Substitutions in a Minibinder Against a Bacterial Malectin Domain-Containing Protein

The target is a malectin domain-containing protein from Bacteria.

Target sequence: MKRNFFFTALVTTTVLLVLSSPAFAGSLDVRVNAGASAPYTDKAGNTWQADKAYTKGNGFGFVGGDTVDRGSDVKIEGTADPRIYQTEHYAMDSFVAEVPNGTYTVRLHFAETYEDITFDGPRVFDVKIQGAEAVKDLDIAKAAGALKKAFVQETKGVQVSDGLLKIQFVSKQQNPAINGVEIVSE

Starting minibinder, the first parent: MELTPQDEADLAEIRRLRALLQAAKASGDNSKAQQERRYPLPHRIEQIKFKIRLSREAAGLPEIPD

Predicted structure:
Amino acid sequence: MKRNFFFTALVTTTVLLVLSSPAFAGSLDVRVNAGASAPYTDKAGNTWQADKAYTKGNGFGFVGGDTVDRGSDVKIEGTADPRIYQTEHYAMDSFVAEVPNGTYTVRLHFAETYEDITFDGPRVFDVKIQGAEAVKDLDIAKAAGALKKAFVQETKGVQVSDGLLKIQFVSKQQNPAINGVEIVSE
Amino acid sequence: MELTPQDEADLAEIRRLRALLQAAKASGDNSKAQQERRYPLPHRIEQIKFKIRLSREAAGLPEIPD
């Protein structure tokens, strides 16, 4: 005579509570569409602020340089949000953001949209974040593999201890150029 | 600072381009056409600075300060 054992398996579902960090309480993400005169909401729903010059107390901005808007008809490859790359800040010395102390991921958005770059010679510059070399000898078109193609440079673990995050652009050949800056709390 | 005749010509061109850029910015015209017109000027200035640096390096001369 065989006895049947029924084992009831209790499946314990571990629910990971997504602990909402105090969302955005003084640790806000900074997204700037470089060269833009108006804010832009990207396809992920993030708002990119318009370009402005940095002055102490105004939150963020560029030091030096100028802007260009190439227009909404310029095709940009490698992105769902071509608008970010259709505007540009160029010939700048730096970008500064006033952010709470902490650790940040910085994403720098580039596309080489200057069509005459092949006649004028390469654009080559360094990028330093908090004084450390983030990119050496950046040629945007080479890094992206084409003109009018998005290239994103990401630096994690960026420390802020004096309330300022500083991004420096150092010309090697030609002037620097950038299309977008993201500074995101880790 | 010892300047070659080519250095003097190139520095004069940089001064000319800087004056054009300053005048364009002072005009207050921020139209797309003006943005596109002034865009090459800093680019051209840096190109000439790079040319000076390469030619002086090849001649064994010190760099010209900014």

Every structure and every verdict on binding below was computed, and none was tested in the laboratory.

1. The first candidate carried H43->Q/F50->Y, both in the binder's second helix. H43 had packed on the target's Y114, D120 and Q174, with a hydrogen bond to Q174; F50 had packed on the target's Q173. With the parent as the baseline, H43->Q/F50->Y was predicted to raise affinity for the target, and it became the new parent. Q43 kept Y114 and Q174 and added a backbone hydrogen bond to N175, while Y50 still lay against Q173. A tyrosine hydroxyl probably suits this polar strand better than a bare phenyl ring, though the pair cannot be split.

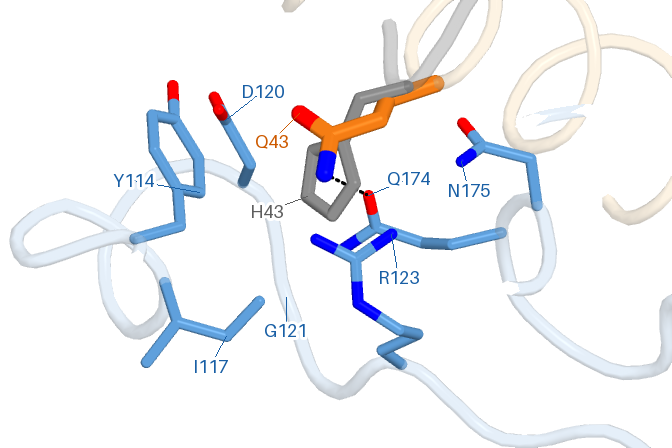
H43->Q in close-up, with the old side chain gray, the new one orange and target residues including Y114, D120, Q174 and N175 blue. In every panel, a dashed line is a polar contact in that particular model; a bond that most other predictions lack is treated as absent in the text.

2. Next came P42->S/Q47->N, on the same helix. P42 had packed on the target's Y90 and A91; Q47 had packed on Q174 and hydrogen-bonded to the backbone of D120. Binding to the target was predicted to be enhanced by the pair, which was carried forward. S42 now hydrogen-bonded to N175 and N47 to Q174, and Y50 gained a hydrogen bond to Q173, although binder E36 lost its salt bridge with the target's R70. Small polar side chains seem a fair match for the amide-rich loop at 174 and 175.

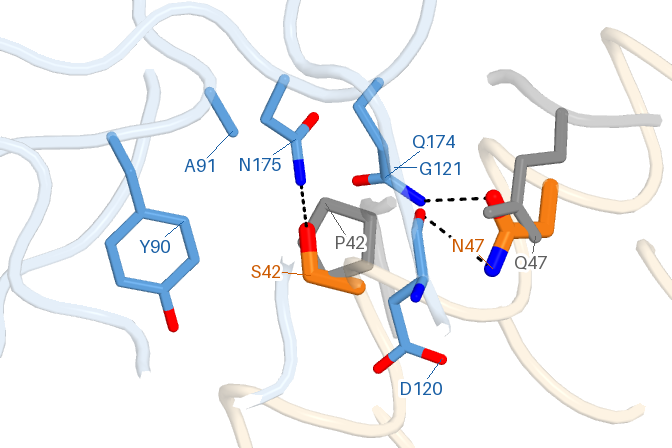
P42->S/Q47->N in close-up, with the target's Y90, A91, D120, Q174 and N175.

3. This candidate combined Q43->H/Y50->N. In the parent, Q43 packed on Y114 and Q174 and hydrogen-bonded to Q174 and N175, while Y50 packed on and hydrogen-bonded to Q173. The pair was predicted to make binding weaker, so the parent stayed. H43 exchanged its bond to N175 for one to D120, and N50 still reached Q173 by both kinds of contact. The contacts alone do not explain the loss; asparagine's smaller, non-aromatic side chain may simply have covered less of the strand.

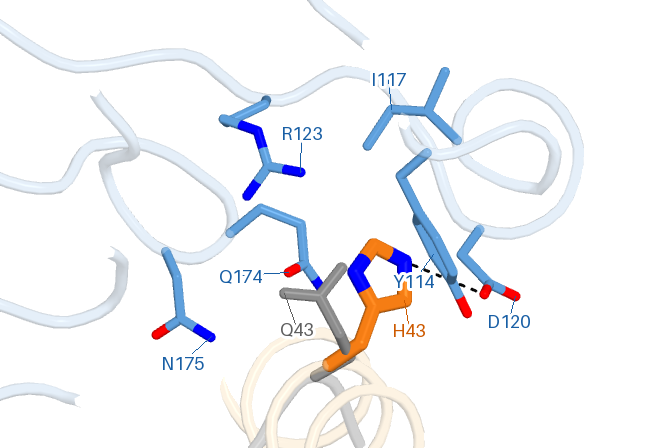
Q43->H in close-up, with the target's Y114, D120, R123, Q174 and N175.

4. Here the substitutions were S42->H/E46->L. S42 had hydrogen-bonded to the target's N175, and E46 had packed on Q174. The variant's affinity for the target was predicted to decrease, by a large margin, and the parent was kept. H42 packed on G65, D66, Y90 and A91 and hydrogen-bonded to D66, while L46 packed on A91, S171 and P176. Elsewhere, binder Y39 lost its contacts with R70. One plausible reason is that leucine put a greasy side chain where the surroundings are largely polar, but the two changes were not separated.

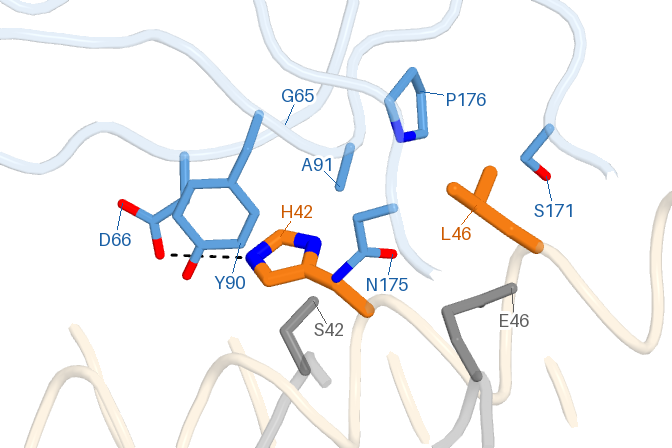
S42->H/E46->L in close-up, with target residues including D66, Y90, A91, S171 and N175.

5. E46->R/Y50->E was tried on the same parent, in which E46 packed on Q174 and Y50 both packed on and hydrogen-bonded to Q173. Given these substitutions, the variant was expected to fall short of the parent in binding the target, and neither was kept. R46 spread over S171, Q174 and N175, but E50 lost Q173 and made only slight contact with K172. Losing the tyrosine's contacts is the likelier cause, since R46 touched more of the target than E46 had.

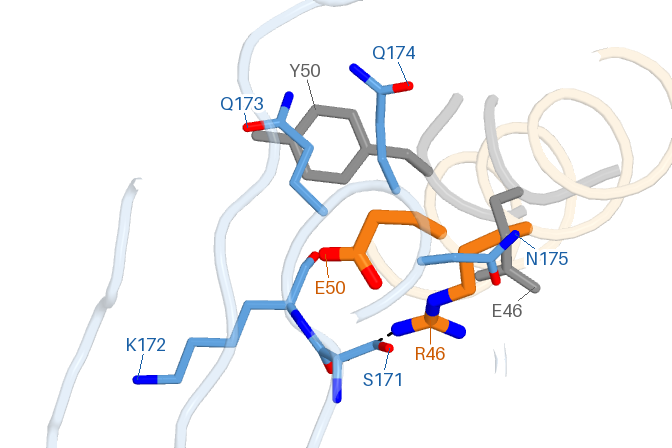
E46->R/Y50->E in close-up, with the target's S171, K172, Q173, Q174 and N175.

6. A26->E/Q43->H paired a helix 1 position that had no steady contact with the target and the familiar Q43, which touched Y114, Q174 and N175. The pair was predicted to be a wash, and the parent remained. E26 also found no steady partner. H43 kept Y114 and Q174 and hydrogen-bonded to D120 instead of N175. Histidine and glutamine are both polar and able to hydrogen-bond, which may be why they proved interchangeable here.

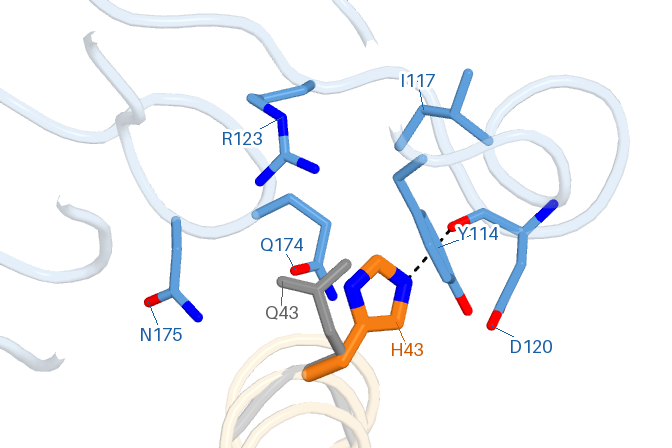
Q43->H in close-up, made alongside A26->E, with the target's Y114, D120, R123, Q174 and N175.

7. R37->Y/P40->V altered two helix 2 residues, neither of which had steady contact with the target. With the parent as the baseline, the pair was predicted to raise affinity, and it was carried forward. The new side chains made no steady contact either. Nearby, the backbone of binder Y39 gained a hydrogen bond to the target's Y90, and Q43 exchanged N175 for R123. Direct contacts therefore do not explain the gain. Valine, unlike proline, leaves the backbone free to hydrogen-bond within a helix, so a steadier helix is one possibility.

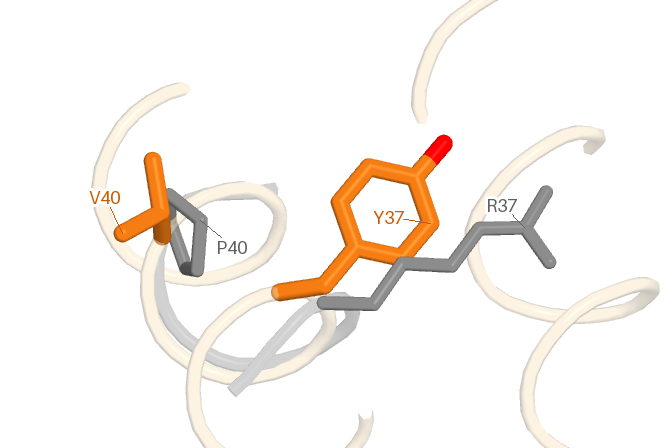
R37->Y/P40->V in close-up, where no target residue is near enough to be drawn.

8. The next candidate carried Q43->L/N47->Q. In the new parent, Q43 packed on Y114 and Q174 and hydrogen-bonded to R123 and Q174; N47 hydrogen-bonded to Q174. Binding to the target was predicted to be unaffected by the pair, and the parent stayed. L43 lost the side-chain hydrogen bonds but packed on Y114, D120 and Q174, while Q47 hydrogen-bonded to D120. Leucine's packing against the tyrosine may have paid for the lost polar contacts.

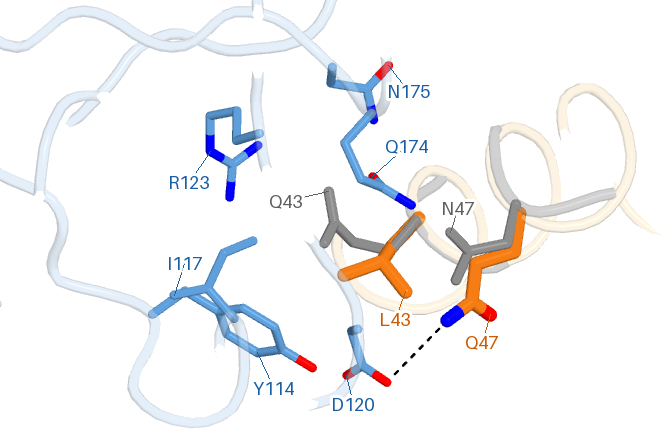
Q43->L/N47->Q in close-up, with the target's Y114, D120, R123, Q174 and N175.

9. R38->F/Q43->M removed a charge and a polar group. R38 had formed a salt bridge with the target's D66, and Q43 had its contacts with Y114, R123 and Q174. The pair was predicted to make binding no different, so it was not adopted. F38 only grazed D66 and Y90, while M43 packed on Y114, R123 and Q174. Binder K25 now formed a salt bridge with D66, which may have made up for the missing arginine.

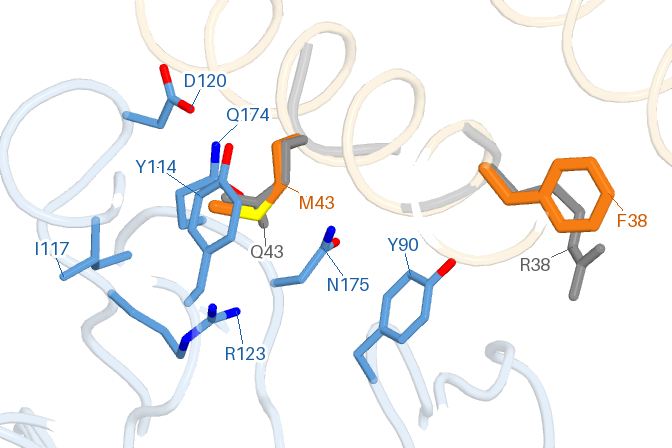
R38->F/Q43->M in close-up, with target residues including Y90, Y114, D120, R123 and Q174.

10. R38->Y/N47->D again replaced the arginine paired with D66, together with the asparagine bonded to Q174. The variant's affinity for the target was predicted to decrease, again by a large margin, and the parent was kept. Y38 made only slight contact with Y90; D47 kept the hydrogen bond to Q174. K25 again took up the salt bridge with D66, as it had beside F38, so suspicion falls more on D47, which set a negative charge near the target's acidic D120. The pairing leaves this unproven.

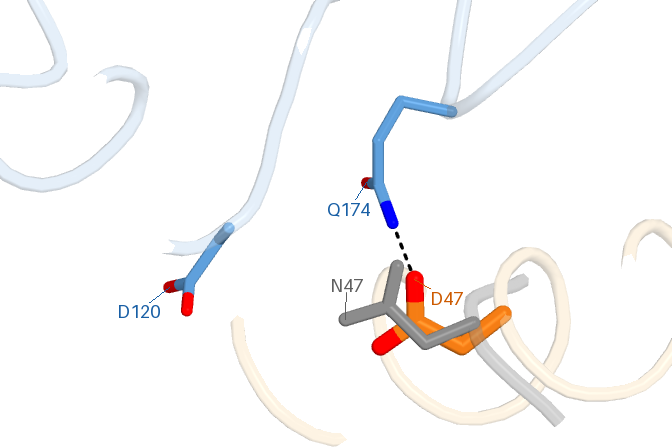
N47->D in close-up, made alongside R38->Y, with the target's D120 and Q174.

11. E36->M/N47->H followed. E36 had only brushed the target's V68, and N47 had hydrogen-bonded to Q174. The variant was expected to equal the parent in binding the target, and the parent was retained. M36 packed on R70 and Y114. H47 packed on D120 and hydrogen-bonded to the backbone of F119. Binder K32 lost its hydrogen bond to the backbone of R70, and Q43 lost its side-chain bond to Q174, so gains and losses may have cancelled.

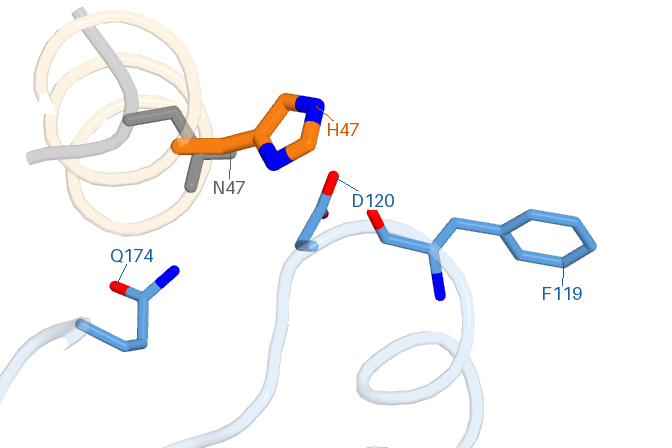
N47->H in close-up, made alongside E36->M, with the target's F119, D120 and Q174.

12. Q43->H/N47->R returned histidine to position 43, where Q43 touched Y114, R123 and Q174, and replaced N47, bonded to Q174. The pair was predicted to be a wash, and neither change was kept. H43 reproduced the glutamine's contacts, and R47 formed a salt bridge with D120. That opposite charge suits the acid, but it came at the cost of the bond to Q174, which may be why nothing was gained overall.

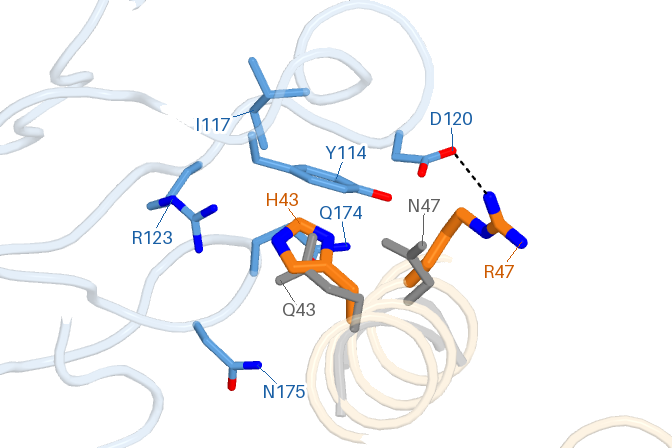
Q43->H/N47->R in close-up, with the target's Y114, D120, R123, Q174 and N175.

13. K25->E/E46->K reversed two charges. K25, in helix 1, had touched G65 and D66 slightly, and E46 had packed on Q174. With the parent as the baseline, the pair was predicted to keep affinity at the same level, and the parent stayed. E25 sat close to D66, like charge near like, while K46 packed on Q174 and N175. Any repulsion at position 25 was apparently small or offset elsewhere; the contacts do not say which.

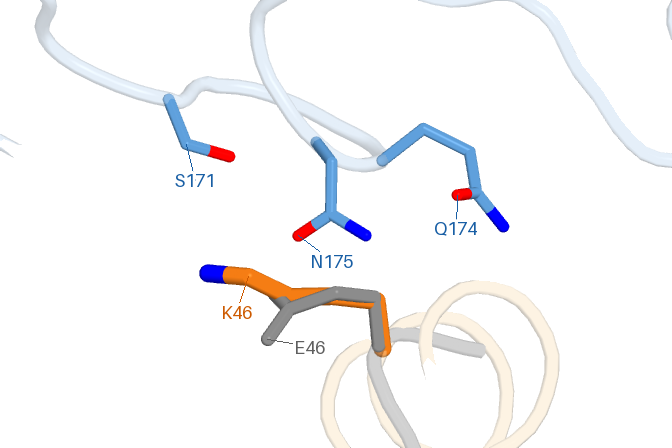
E46->K in close-up, made alongside K25->E, with the target's S171, Q174 and N175.

14. Y39->F/Q43->K reached the middle of the interface. Y39 had packed on V68, R70, Y90 and Y114 and hydrogen-bonded to R70 and R123; Q43 had touched Y114, R123 and Q174. Binding to the target was predicted to be unaffected by the pair, and the parent was kept. F39 still packed on R70, Y90 and Y114 but lost the hydroxyl's hydrogen bonds. K43 formed a salt bridge with D120, which may have compensated.

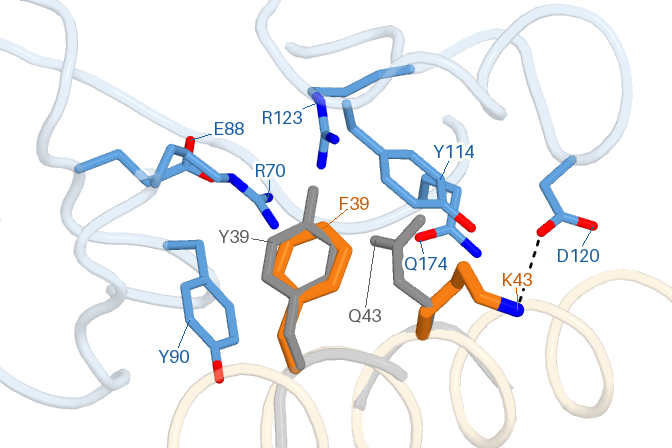
Y39->F/Q43->K in close-up, with target residues including R70, Y90, Y114, D120 and R123.

15. K25->R/S42->W enlarged both side chains. K25 had made slight contact with G65 and D66, and S42 had hydrogen-bonded to N175. The pair was predicted to make binding no different, and the parent stood. R25 formed a salt bridge with D66, and W42 packed on G65, D66, Y90 and A91. Binder Q43, however, lost its hydrogen bond to R123 and its backbone bond to Q174, so the added surface may have been bought at the expense of a neighbor.

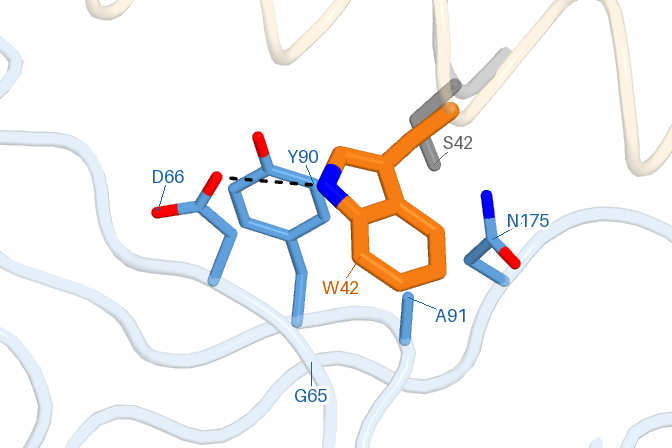
S42->W in close-up, made alongside K25->R, with the target's G65, D66, Y90, A91 and N175.

The overall best was the seventh candidate, predicted to bind far better than the starting design. It carries H43->Q, F50->Y, P42->S, Q47->N, R37->Y and P40->V.

Final sequence: MELTPQDEADLAEIRRLRALLQAAKASGDNSKAQQEYRYVLSQRIENIKYKIRLSREAAGLPEIPD

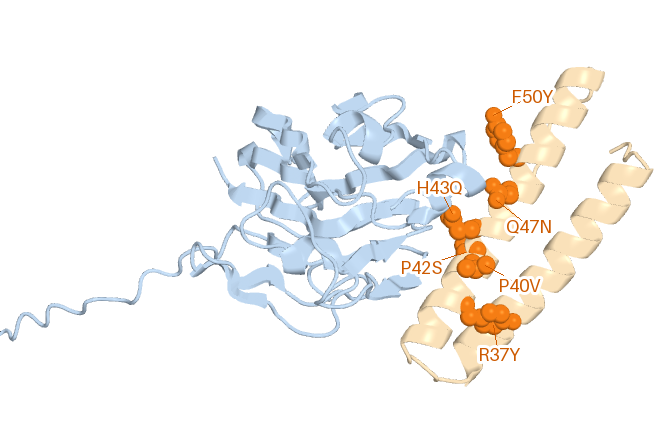
The whole final complex, with the target pale blue, the binder pale orange and the side chains that differ from the start shown as orange spheres.

What this target wants, as far as the predictions go, is one helix whose middle is aromatic and whose flanks are polar. Position 39 calls for an aromatic ring against Y90, Y114 and R70; phenylalanine held level, though only alongside K43. Position 43 is forgiving: glutamine, histidine, leucine, methionine and lysine all packed on Y114 and Q174. Position 50 favors tyrosine over Q173, since the pairs carrying asparagine or glutamate there fared worse.

At position 47, asparagine, glutamine, histidine and arginine were all compatible with good predicted binding, but aspartate near D120 is best avoided. At 46, glutamate or lysine served, while leucine is a risk, having appeared in a much weaker pair. Serine at 42 suits N175, and tryptophan was tolerated there. A positive charge facing D66, from position 38 or 25, looks useful but was not strictly required. K32, Q35 and R53 also hydrogen-bond to the target's backbone, but they were never varied. Finally, positions 37 and 40 show that residues without target contacts can still matter, and that proline within the binding helix deserves a second look.